Student: The target is a winged helix-turn-helix domain-containing protein from Betaproteobacteria, possibly just one domain, and the binder is an antibody Fv.

Target sequence: MQTIYTDTSNAAQRARLLDRLRTGPVSTFEARKNLEIMHPAGRIKELKDQGHKIEKLWVQEETETGVLHRIALYVLTGGEA

Starting design: VH: QVQLQESGPGLVKPSETLSLTCAVSGYSISSGSGWGWIRQPPGKGLEWIGSISSSGLTVYNPSLKSRVTISVDTSKNQFSLKLSSVTAADTAVYYCAGPGDSGQSIDNWGQGTLVTVSS VL: QSVLTQPPSVSAAPGQKVTISCSGSSSNVGRFGVSWYQQLPGTAPKRLIYDNNKRASGIPDRFSGSKSGTSATLGITGLQTGDEADYYCGTLDSNVRYVFGGGTKLEIK

Predicted starting complex, target first:
């Protein structure tokens, strides 16, 4: 199941997203479902403005309904080392 | 209508660096989502070596122990492979490849070039 | 790190049909679009199917693809001697690495 997040501020969302990116690529779908971030692209832009190096790839990913969708996948490149 | 053509030496000595170039025609390399290299040892299956995205993100097969470098030259519409410290186990047909509509498939394959590692 | 599993070989007579399976995991076949490639003897592979079930341009409709869970299937009907080849499945994994199946040799009796 998923963790329930009580702090809904953009700063808290950015912290969760960055921590997750350090463990591997994260898709928009995962960010919404697992991190409770409704607008991941906005949080990604803010993280990039803060100097984090994050790349976006487009992938075909199955959602919970089993349908393949074109989804953004984010990869932290400068922070992994 | 995308065409990919490998070029480079067909014979490489052990411990040296294998170096190949893929020329892309009929398509701007900067328009594609990713470009890659695949190899196939004689009589064996396909092995993905690595890919590079249009923004320069590289992803490599971990089994090649960081001996791989893939790069792009957008002004020449080419991308390249360097594989360092080769042994006989690196003898294979090498294919360059370009992505499809989804970026998750290998739409276009070069003809392949045999590289033999031998003294 | 997941290895896609294909049968090493399948055989059938001309005119018949065959299916080739590709078994993966939730981090690859169960998550991303699966593609199928045909490699005729002595030639480079070419793409047959992408996004699980879409035919590449110029591929006849006797080639089909499907996926259920973590298993994908290539179907070939109306088999012709020219279909004798090696067939590979491939997809992304969760680490943005591309993975292939081990390949299936199709023999036409």
């Amino acid at each position: 199941m998923q963790t329930i997040y009580t702090d809904t501020s953009n700063a808290a969302q950015r912290a969760r997203l960055l921590d997750r990116l350090r463990t591997g690529p994260v898709s928009t779908f995962e960010a919404r479902k697992n991190l409770e971030i409704m607008h991941p692209a906005g949080r990604i832009k803010e993280l990039k403005d803060q100097g984090h190096k994050i790349e976006k790839l487009w992938v075909q990913e199955e959602t919970e309904t089993g349908v393949l969708h074109r989804i953004a996948l984010y990869v932290l490149t400068g922070g992994e080392a | 209508q995308v065409q990919l053509q490998e070029s480079g030496p067909g014979l490489v000595k052990p411990s040296e660096t294998l170096s190949l170039t893929c020329a892309v025609s009929g398509y701007s390399i900067s328009s594609g989502s990713g470009w890659g290299w695949i190899r196939q040892p004689p009589g064996k299956g396909l092995e993905w070596i690595g890919s590079i995205s249009s923004s320069g993100l590289t992803v490599y097969n971990p089994s090649l122990k960081s001996r791989v470098t893939i790069s792009v030259d957008t002004s020449k519409n080419q991308f390249s492979l360097k594989l360092s410290s080769v042994t006989a186990a690196d003898t294979a047909v090498y294919y360059c490849a370009g992505p499809g509509d989804s970026g998750q498939s290998i739409d276009n394959w070069g003809q392949g070039t045999l590289v033999t590692v031998s003294s | 790190q997941s290895v896609l599993t294909q049968p090493p070989s399948v055989s059938a007579a001309p005119g018949q049909k065959v299916t080739i399976s590709c078994s993966g995991s939730s981090s690859n076949v169960g998550r991303f679009g699966v593609s199928w490639y045909q490699q005729l003897p002595g030639t480079a592979p070419k793409r047959l199917i992408y996004d699980n079930n879409k035919r590449a341009s110029g591929i006849p409709d006797r080639f089909s693809g499907s996926k259920s869970g973590t298993s994908a299937t290539l179907g070939i009907t109306g088999l012709q001697t020219g279909d004798e080849a090696d067939y590979y499945c491939g997809t992304l994994d969760s680490n943005v690495r591309y993975v292939f199946g081990g390949g299936t040799k199709l023999e036409i009796k």

How does it sit?

Tutor: All structures and binding outcomes here are computed, not measured. HC and LC mark the antibody's heavy and light chains, each numbered sequentially; untagged residues are the target's.

The antibody lies along the target's Glu55 to Glu62 stretch, mostly strand. LC Arg31 and LC Gly33 make backbone hydrogen bonds with it, while LC Phe32 and LC Leu92 cover Val59. Salt bridges join LC Arg31 to Glu30 and Glu61, and LC Lys67 to Glu62. CDR-H3 meets Gln60, and CDR-H2 reaches Glu55, Leu57 and Val75.

Student: What do HC Gln104Asn and LC Asn52His do?

Tutor: Predicted binding is improved, so this mutant becomes the template, the best design so far. The shorter HC Asn104 leaves Val59 but keeps the hydrogen bond to the Gln60 backbone. In CDR-L2, LC His52 hydrogen-bonds to Glu62 and rests against Leu68, which asparagine only grazes. Either replacement could be responsible.

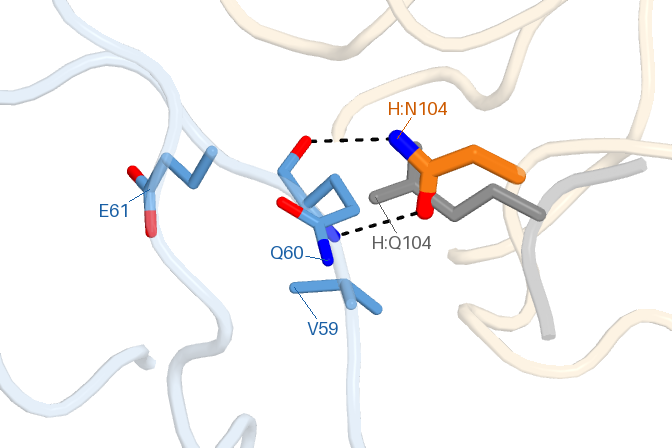
HC Gln104Asn, with the old side chain gray, the new one orange, and target Val59, Gln60 and Glu61 blue. The close-ups each come from a single predicted structure, whose polar contacts are dashed; the description keeps to bonds found in a majority of the models.

Student: And HC Leu57Phe with HC Ser102Thr?

Tutor: This mutant is predicted to bind more tightly, and both replacements enter the template. The ring adds Thr77 to leucine's contacts with Glu55, Leu57 and Val75. HC Thr102 reaches beyond Gln60 to Trp58, Val59 and Arg70. Beside it, HC Asp101 gains a salt bridge to Arg70 and HC Gly103 a backbone hydrogen bond to Trp58, suggesting a better seated CDR-H3.

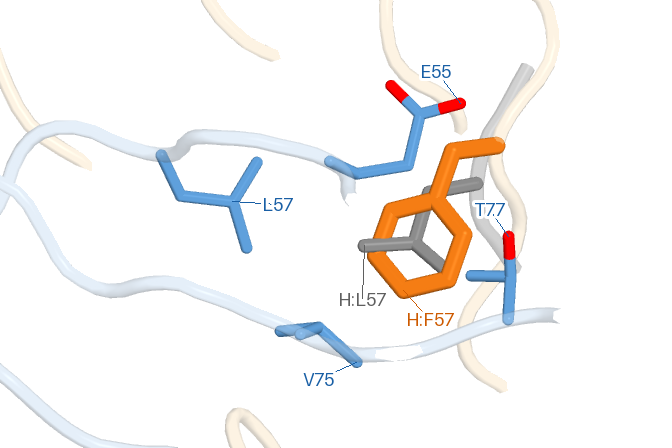
HC Leu57Phe beside target Glu55, Leu57, Val75 and Thr77.

Student: What about HC Ser55Gly and HC Thr102Ser?

Tutor: Predicted binding is reduced. Glycine lacks the hydroxyl that bonds to Glu55, and HC Ser102 retains only Gln60. The neighbouring CDR-H3 links to Arg70 and Trp58 also go. The template stands.

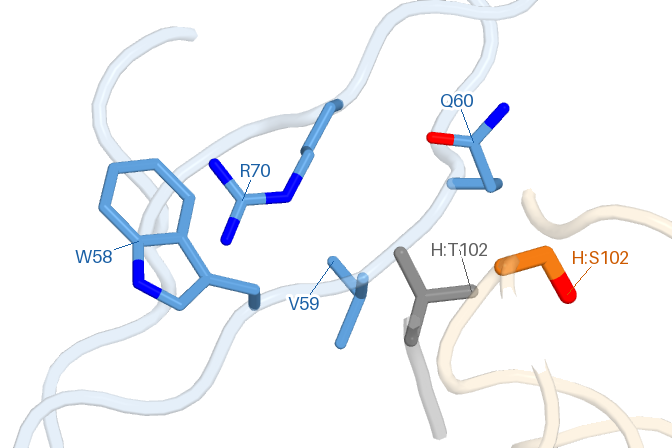
HC Thr102Ser with target Trp58, Val59, Gln60 and Arg70.

Student: How do HC Asn104His and LC Leu92Gln fare?

Tutor: They are predicted to weaken binding and are dropped. Histidine loses the bond to the Gln60 backbone, HC Asp101 loses its salt bridge, and HC Thr102 leaves Trp58 and Val59. LC Gln92 still meets Val59, though a polar amide may suit that hydrophobic residue less.

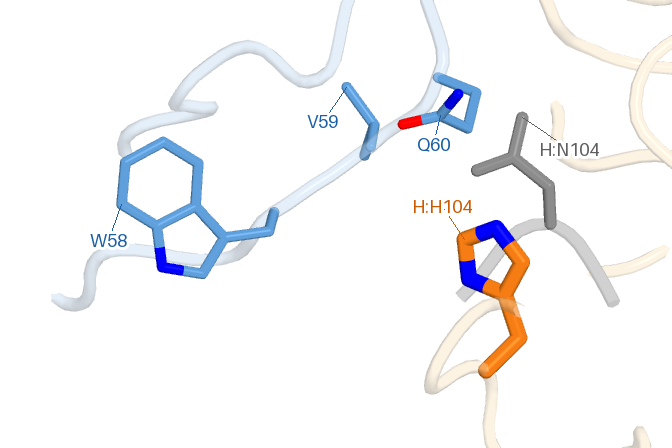
HC Asn104His near target Trp58, Val59 and Gln60, with the old binder overlaid on the new pose.

Student: Suppose HC Phe57Ile accompanies HC Thr102Phe?

Tutor: Predicted binding is greatly reduced. Isoleucine keeps Glu55 and Thr77 but loses target Leu57 and Val75. HC Phe102 merely brushes Trp58, and the adjacent salt bridge and backbone bond vanish. The ring may be too bulky for threonine's place.

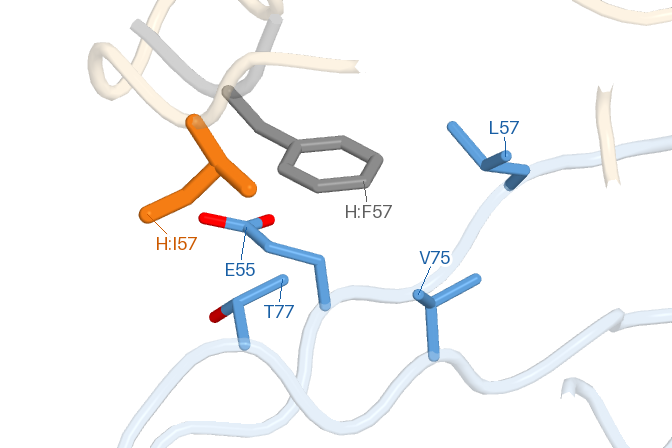
HC Phe57Ile beside target Glu55, Leu57, Val75 and Thr77.

Student: And HC Phe57Arg with HC Thr102Gln?

Tutor: That mutant is predicted to bind far more weakly than the template. Arginine holds only Val75 and Thr77, bringing charge to a partly hydrophobic patch. Glutamine finds no lasting contact, and CDR-H3 again loses its links to Arg70 and Trp58.

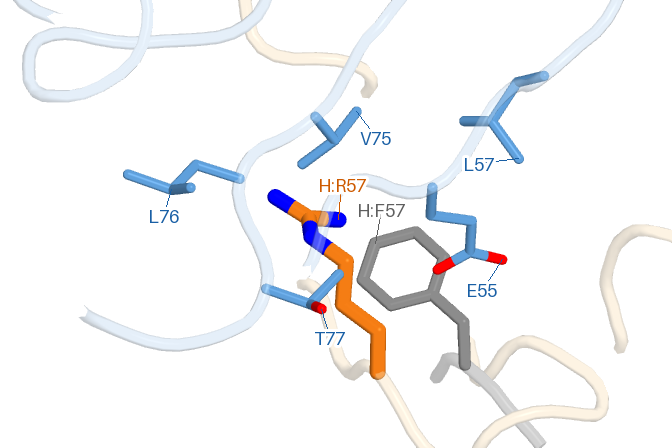
HC Phe57Arg among target Glu55, Leu57, Val75 and Thr77.

Student: What happens with LC Arg31Pro and LC Phe32Leu?

Tutor: They are far inferior by the score. The mutant cannot be placed reliably on the target, so its contacts are unknown. Proline has neither arginine's charge for Glu30 and Glu61 nor a backbone NH, and leucine offers Val59 and Glu61 less surface, so CDR-L1 plausibly loses its hold.

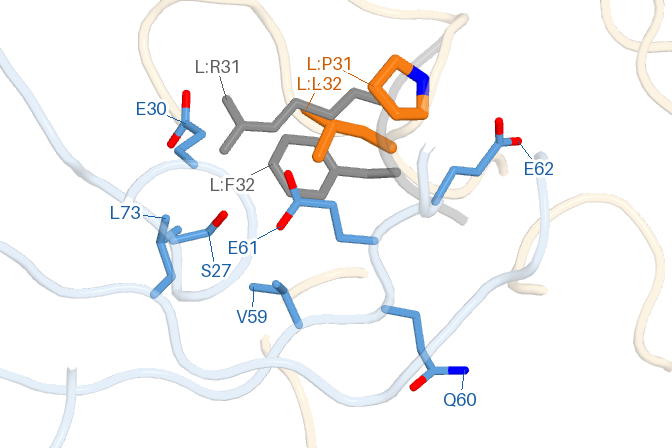
LC Arg31Pro and LC Phe32Leu overlaid on the earlier pose, near target Glu30, Val59, Glu61 and Glu62.

Student: How about HC Ser55Tyr and LC Ser94Asn?

Tutor: The pair is predicted to diminish binding sharply. Tyrosine gives up the hydrogen bond to Glu55 with no stable contact in return. LC position 94 only skims Pro25 either way, which makes tyrosine the likelier cause.

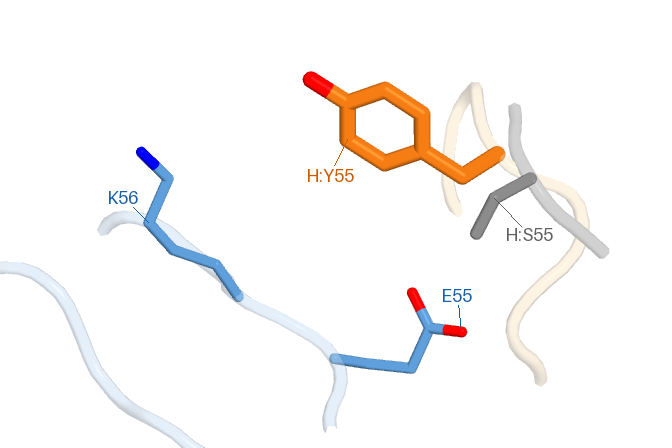
HC Ser55Tyr near target Glu55 and Lys56.

Student: What of HC Thr102Val with LC Phe32Leu?

Tutor: Predicted binding is much reduced. Valine matches threonine's shape yet only grazes Trp58 and Val59, hinting that the hydroxyl matters. However, LC Leu32 also loses Val59 while keeping Glu61, so the blame may be shared.

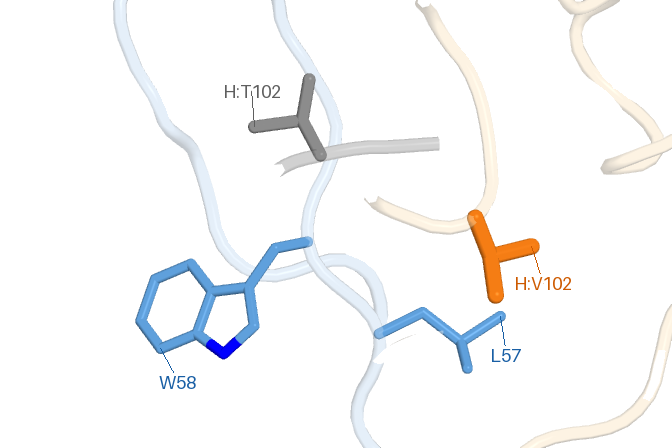
HC Thr102Val near target Leu57 and Trp58, with the old binder overlaid on the new pose.

Student: And HC Asp101Glu with LC Arg31Gly?

Tutor: These are predicted to weaken binding greatly. Glutamate keeps the charge but, perhaps because it is longer, misses the Arg70 salt bridge. Glycine preserves the backbone bond to Glu62 while forfeiting the bridges to Glu30 and Glu61. Charge pairing thus suffers on both chains.

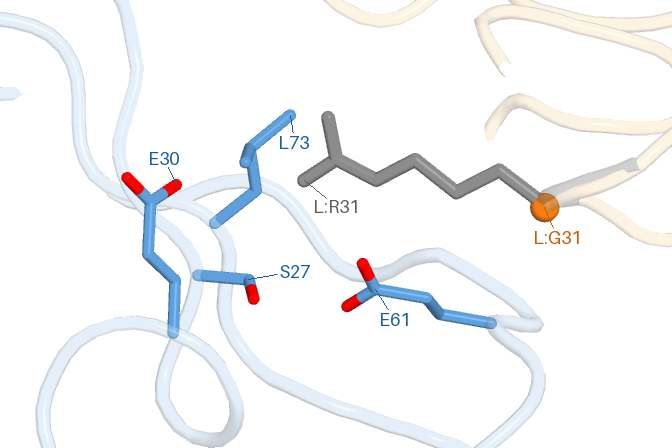
LC Arg31Gly with target Ser27, Glu30, Glu61 and Leu73.

Student: What do HC Asp101Ser and LC Leu92Ser give?

Tutor: A mutant predicted to bind more weakly, so the template stays. The small serines lose hold of Arg70 and Val59 respectively. HC Thr102 also comes away from Trp58, Val59 and Arg70, suggesting that these contacts depend on one another.

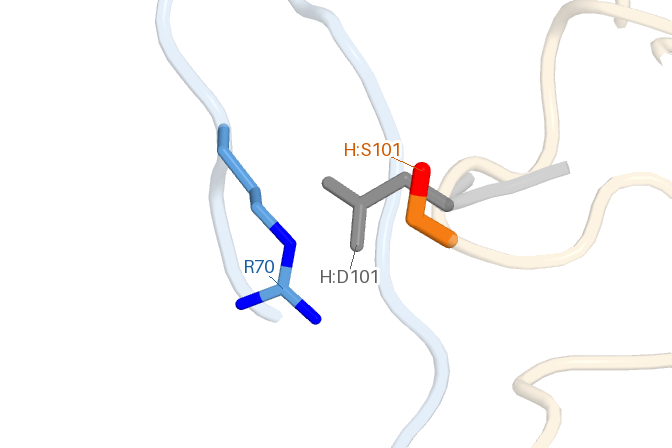
HC Asp101Ser beside target Arg70.

Student: How does HC Ser55Leu fare with HC Thr102Ile?

Tutor: The combination is inferior by the score. Leucine cannot supply serine's hydrogen bond to Glu55. Isoleucine trades threonine's contacts for target Leu57, while HC Gly103 loses its Trp58 bond and HC Asn104 its snug fit against Val59 and Gln60.

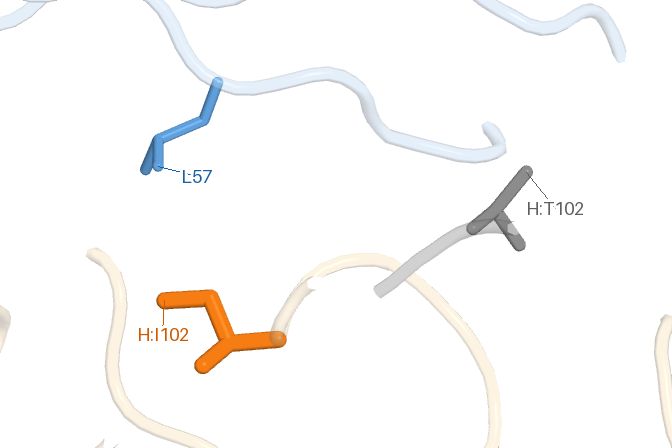
HC Thr102Ile near target Leu57, with the old binder overlaid on the new pose.

Student: What about HC Thr102Ser and HC Asn104Asp?

Tutor: Predicted binding is essentially unchanged, and the template is kept. Serine retains only Val59, but aspartate reproduces asparagine's contacts, including the Gln60 backbone bond. HC Asp101 gains a backbone hydrogen bond with Arg70, while LC Val96 leaves Leu73. Gains and losses may cancel.

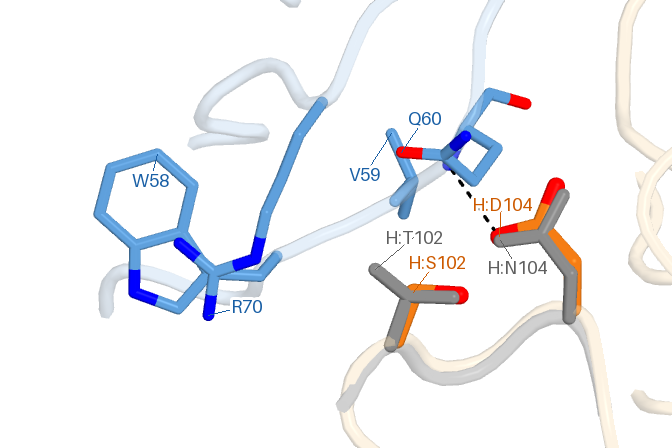
HC Thr102Ser and HC Asn104Asp with target Trp58, Val59, Gln60 and Arg70.

Student: And HC Pro99Ile with LC Val96Ala?

Tutor: They are predicted to boost binding, and this mutant becomes the template. The contacts do not explain why. Neither residue at HC position 99 touches the target steadily, and alanine only brushes Pro25, Leu57 and Leu73, where valine sits closely. HC Asn104 leaves Val59, LC Asp51 loses its hydrogen bond to Gln60, and HC Asp101 now only grazes Trp58 and Arg70.

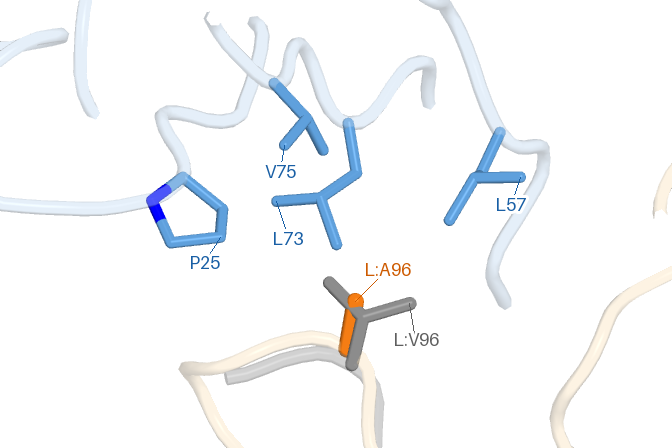
LC Val96Ala among target Pro25, Leu57, Leu73 and Val75.

Student: What follows from HC Phe57Ile and LC Ser94Met?

Tutor: Predicted binding is reduced. Isoleucine keeps Glu55, Leu57 and Val75 but loses Thr77, and nearby HC Ser55 no longer bonds to Glu55. Methionine, like serine, hardly reaches Pro25, so the loss probably arises in CDR-H2.

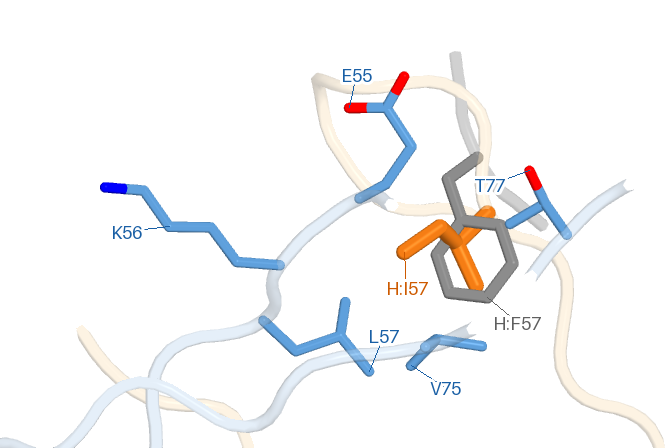
HC Phe57Ile with target Glu55, Leu57, Val75 and Thr77.

Student: How about HC Asp101Ile and HC Asn104Lys?

Tutor: This mutant is predicted to bind far more weakly. No trustworthy pose emerges, so any explanation is tentative. Isoleucine removes a negative charge near Arg70, and the long, positive lysine may not fit where asparagine bonds to the Gln60 backbone.

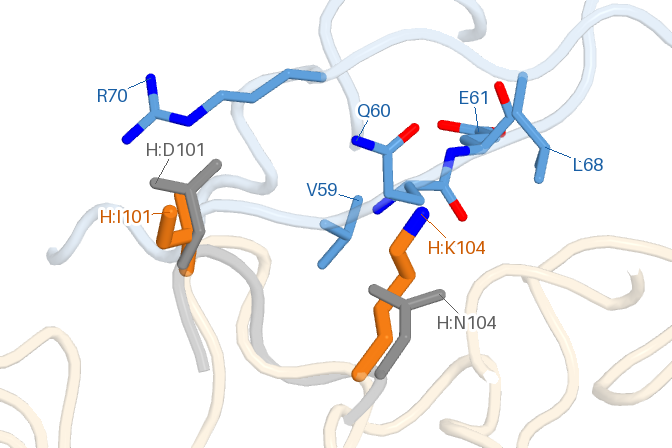
HC Asp101Ile and HC Asn104Lys overlaid on the earlier pose, near target Val59, Gln60 and Arg70.

Student: And HC Phe57Leu with HC Asp101Gln?

Tutor: Predicted binding is about the same, so the template holds. Leucine loses Thr77 but still covers Glu55, Leu57 and Val75. Glutamine skims Trp58 and Arg70 just as aspartate does, and LC Asp51 regains its bond to Gln60.

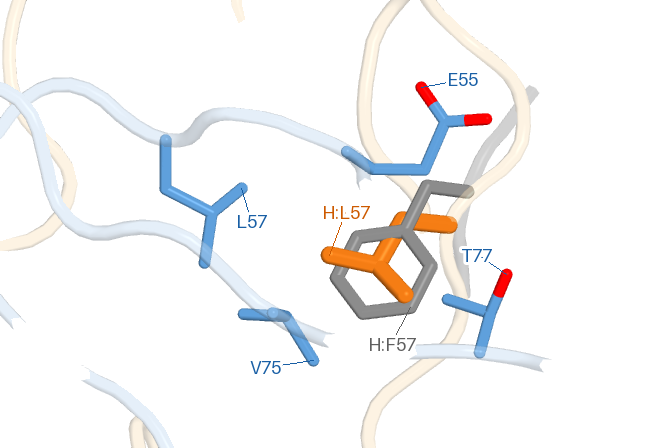
HC Phe57Leu beside target Glu55, Leu57, Val75 and Thr77.

Student: Which design is best overall?

Tutor: The one carrying HC Leu57Phe, HC Pro99Ile, HC Ser102Thr, HC Gln104Asn, LC Asn52His and LC Val96Ala. It is predicted to bind far more tightly than the start, with a confidently modelled interface.

Final design: VH: QVQLQESGPGLVKPSETLSLTCAVSGYSISSGSGWGWIRQPPGKGLEWIGSISSSGFTVYNPSLKSRVTISVDTSKNQFSLKLSSVTAADTAVYYCAGIGDTGNSIDNWGQGTLVTVSS VL: QSVLTQPPSVSAAPGQKVTISCSGSSSNVGRFGVSWYQQLPGTAPKRLIYDHNKRASGIPDRFSGSKSGTSATLGITGLQTGDEADYYCGTLDSNARYVFGGGTKLEIK

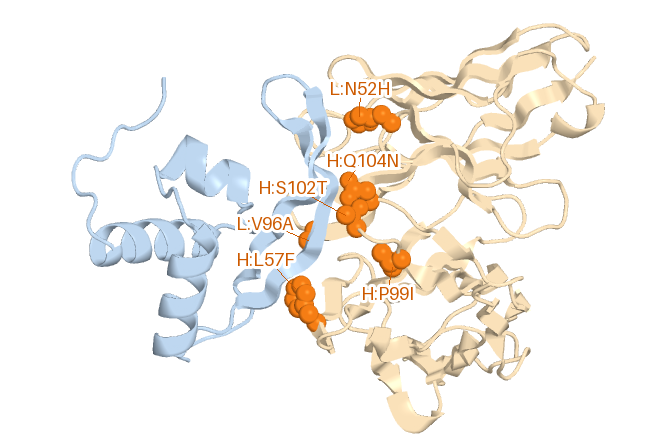
The final complex, with the target pale blue, the binder pale orange, and side chains that differ from the start as orange spheres.

Student: What does this target want from a binder?

Tutor: The predictions favor backbone pairing with target Trp58, Gln60 and Glu62, supported by well-fitting side chains. Because the replacements come in pairs, individual preferences are inferences.

On the light chain, they favor positive LC Arg31 and LC Lys67 facing the glutamates, hydrophobic LC Phe32 and LC Leu92 over Val59, and LC His52 bonding to Glu62. A small LC Ala96 does well together with HC Ile99, for unclear reasons.

On the heavy chain, they favor serine at 55 to bond with target Glu55, and phenylalanine or leucine at 57 to cover target Leu57 and Val75. HC position 102 suits a small hydroxyl side chain, with threonine making the broadest contact, and HC 104 suits asparagine or aspartate against the Gln60 backbone. HC Asp101 can pair with Arg70, though glutamine appears tolerated once that bridge has faded.

They argue against removing the LC Arg31 charge, thinning the hydrophobic cover on Val59, or replacing HC Ser55. They also disfavor isoleucine or arginine at HC 57, large or purely hydrophobic residues at HC 102, and histidine or lysine at HC 104.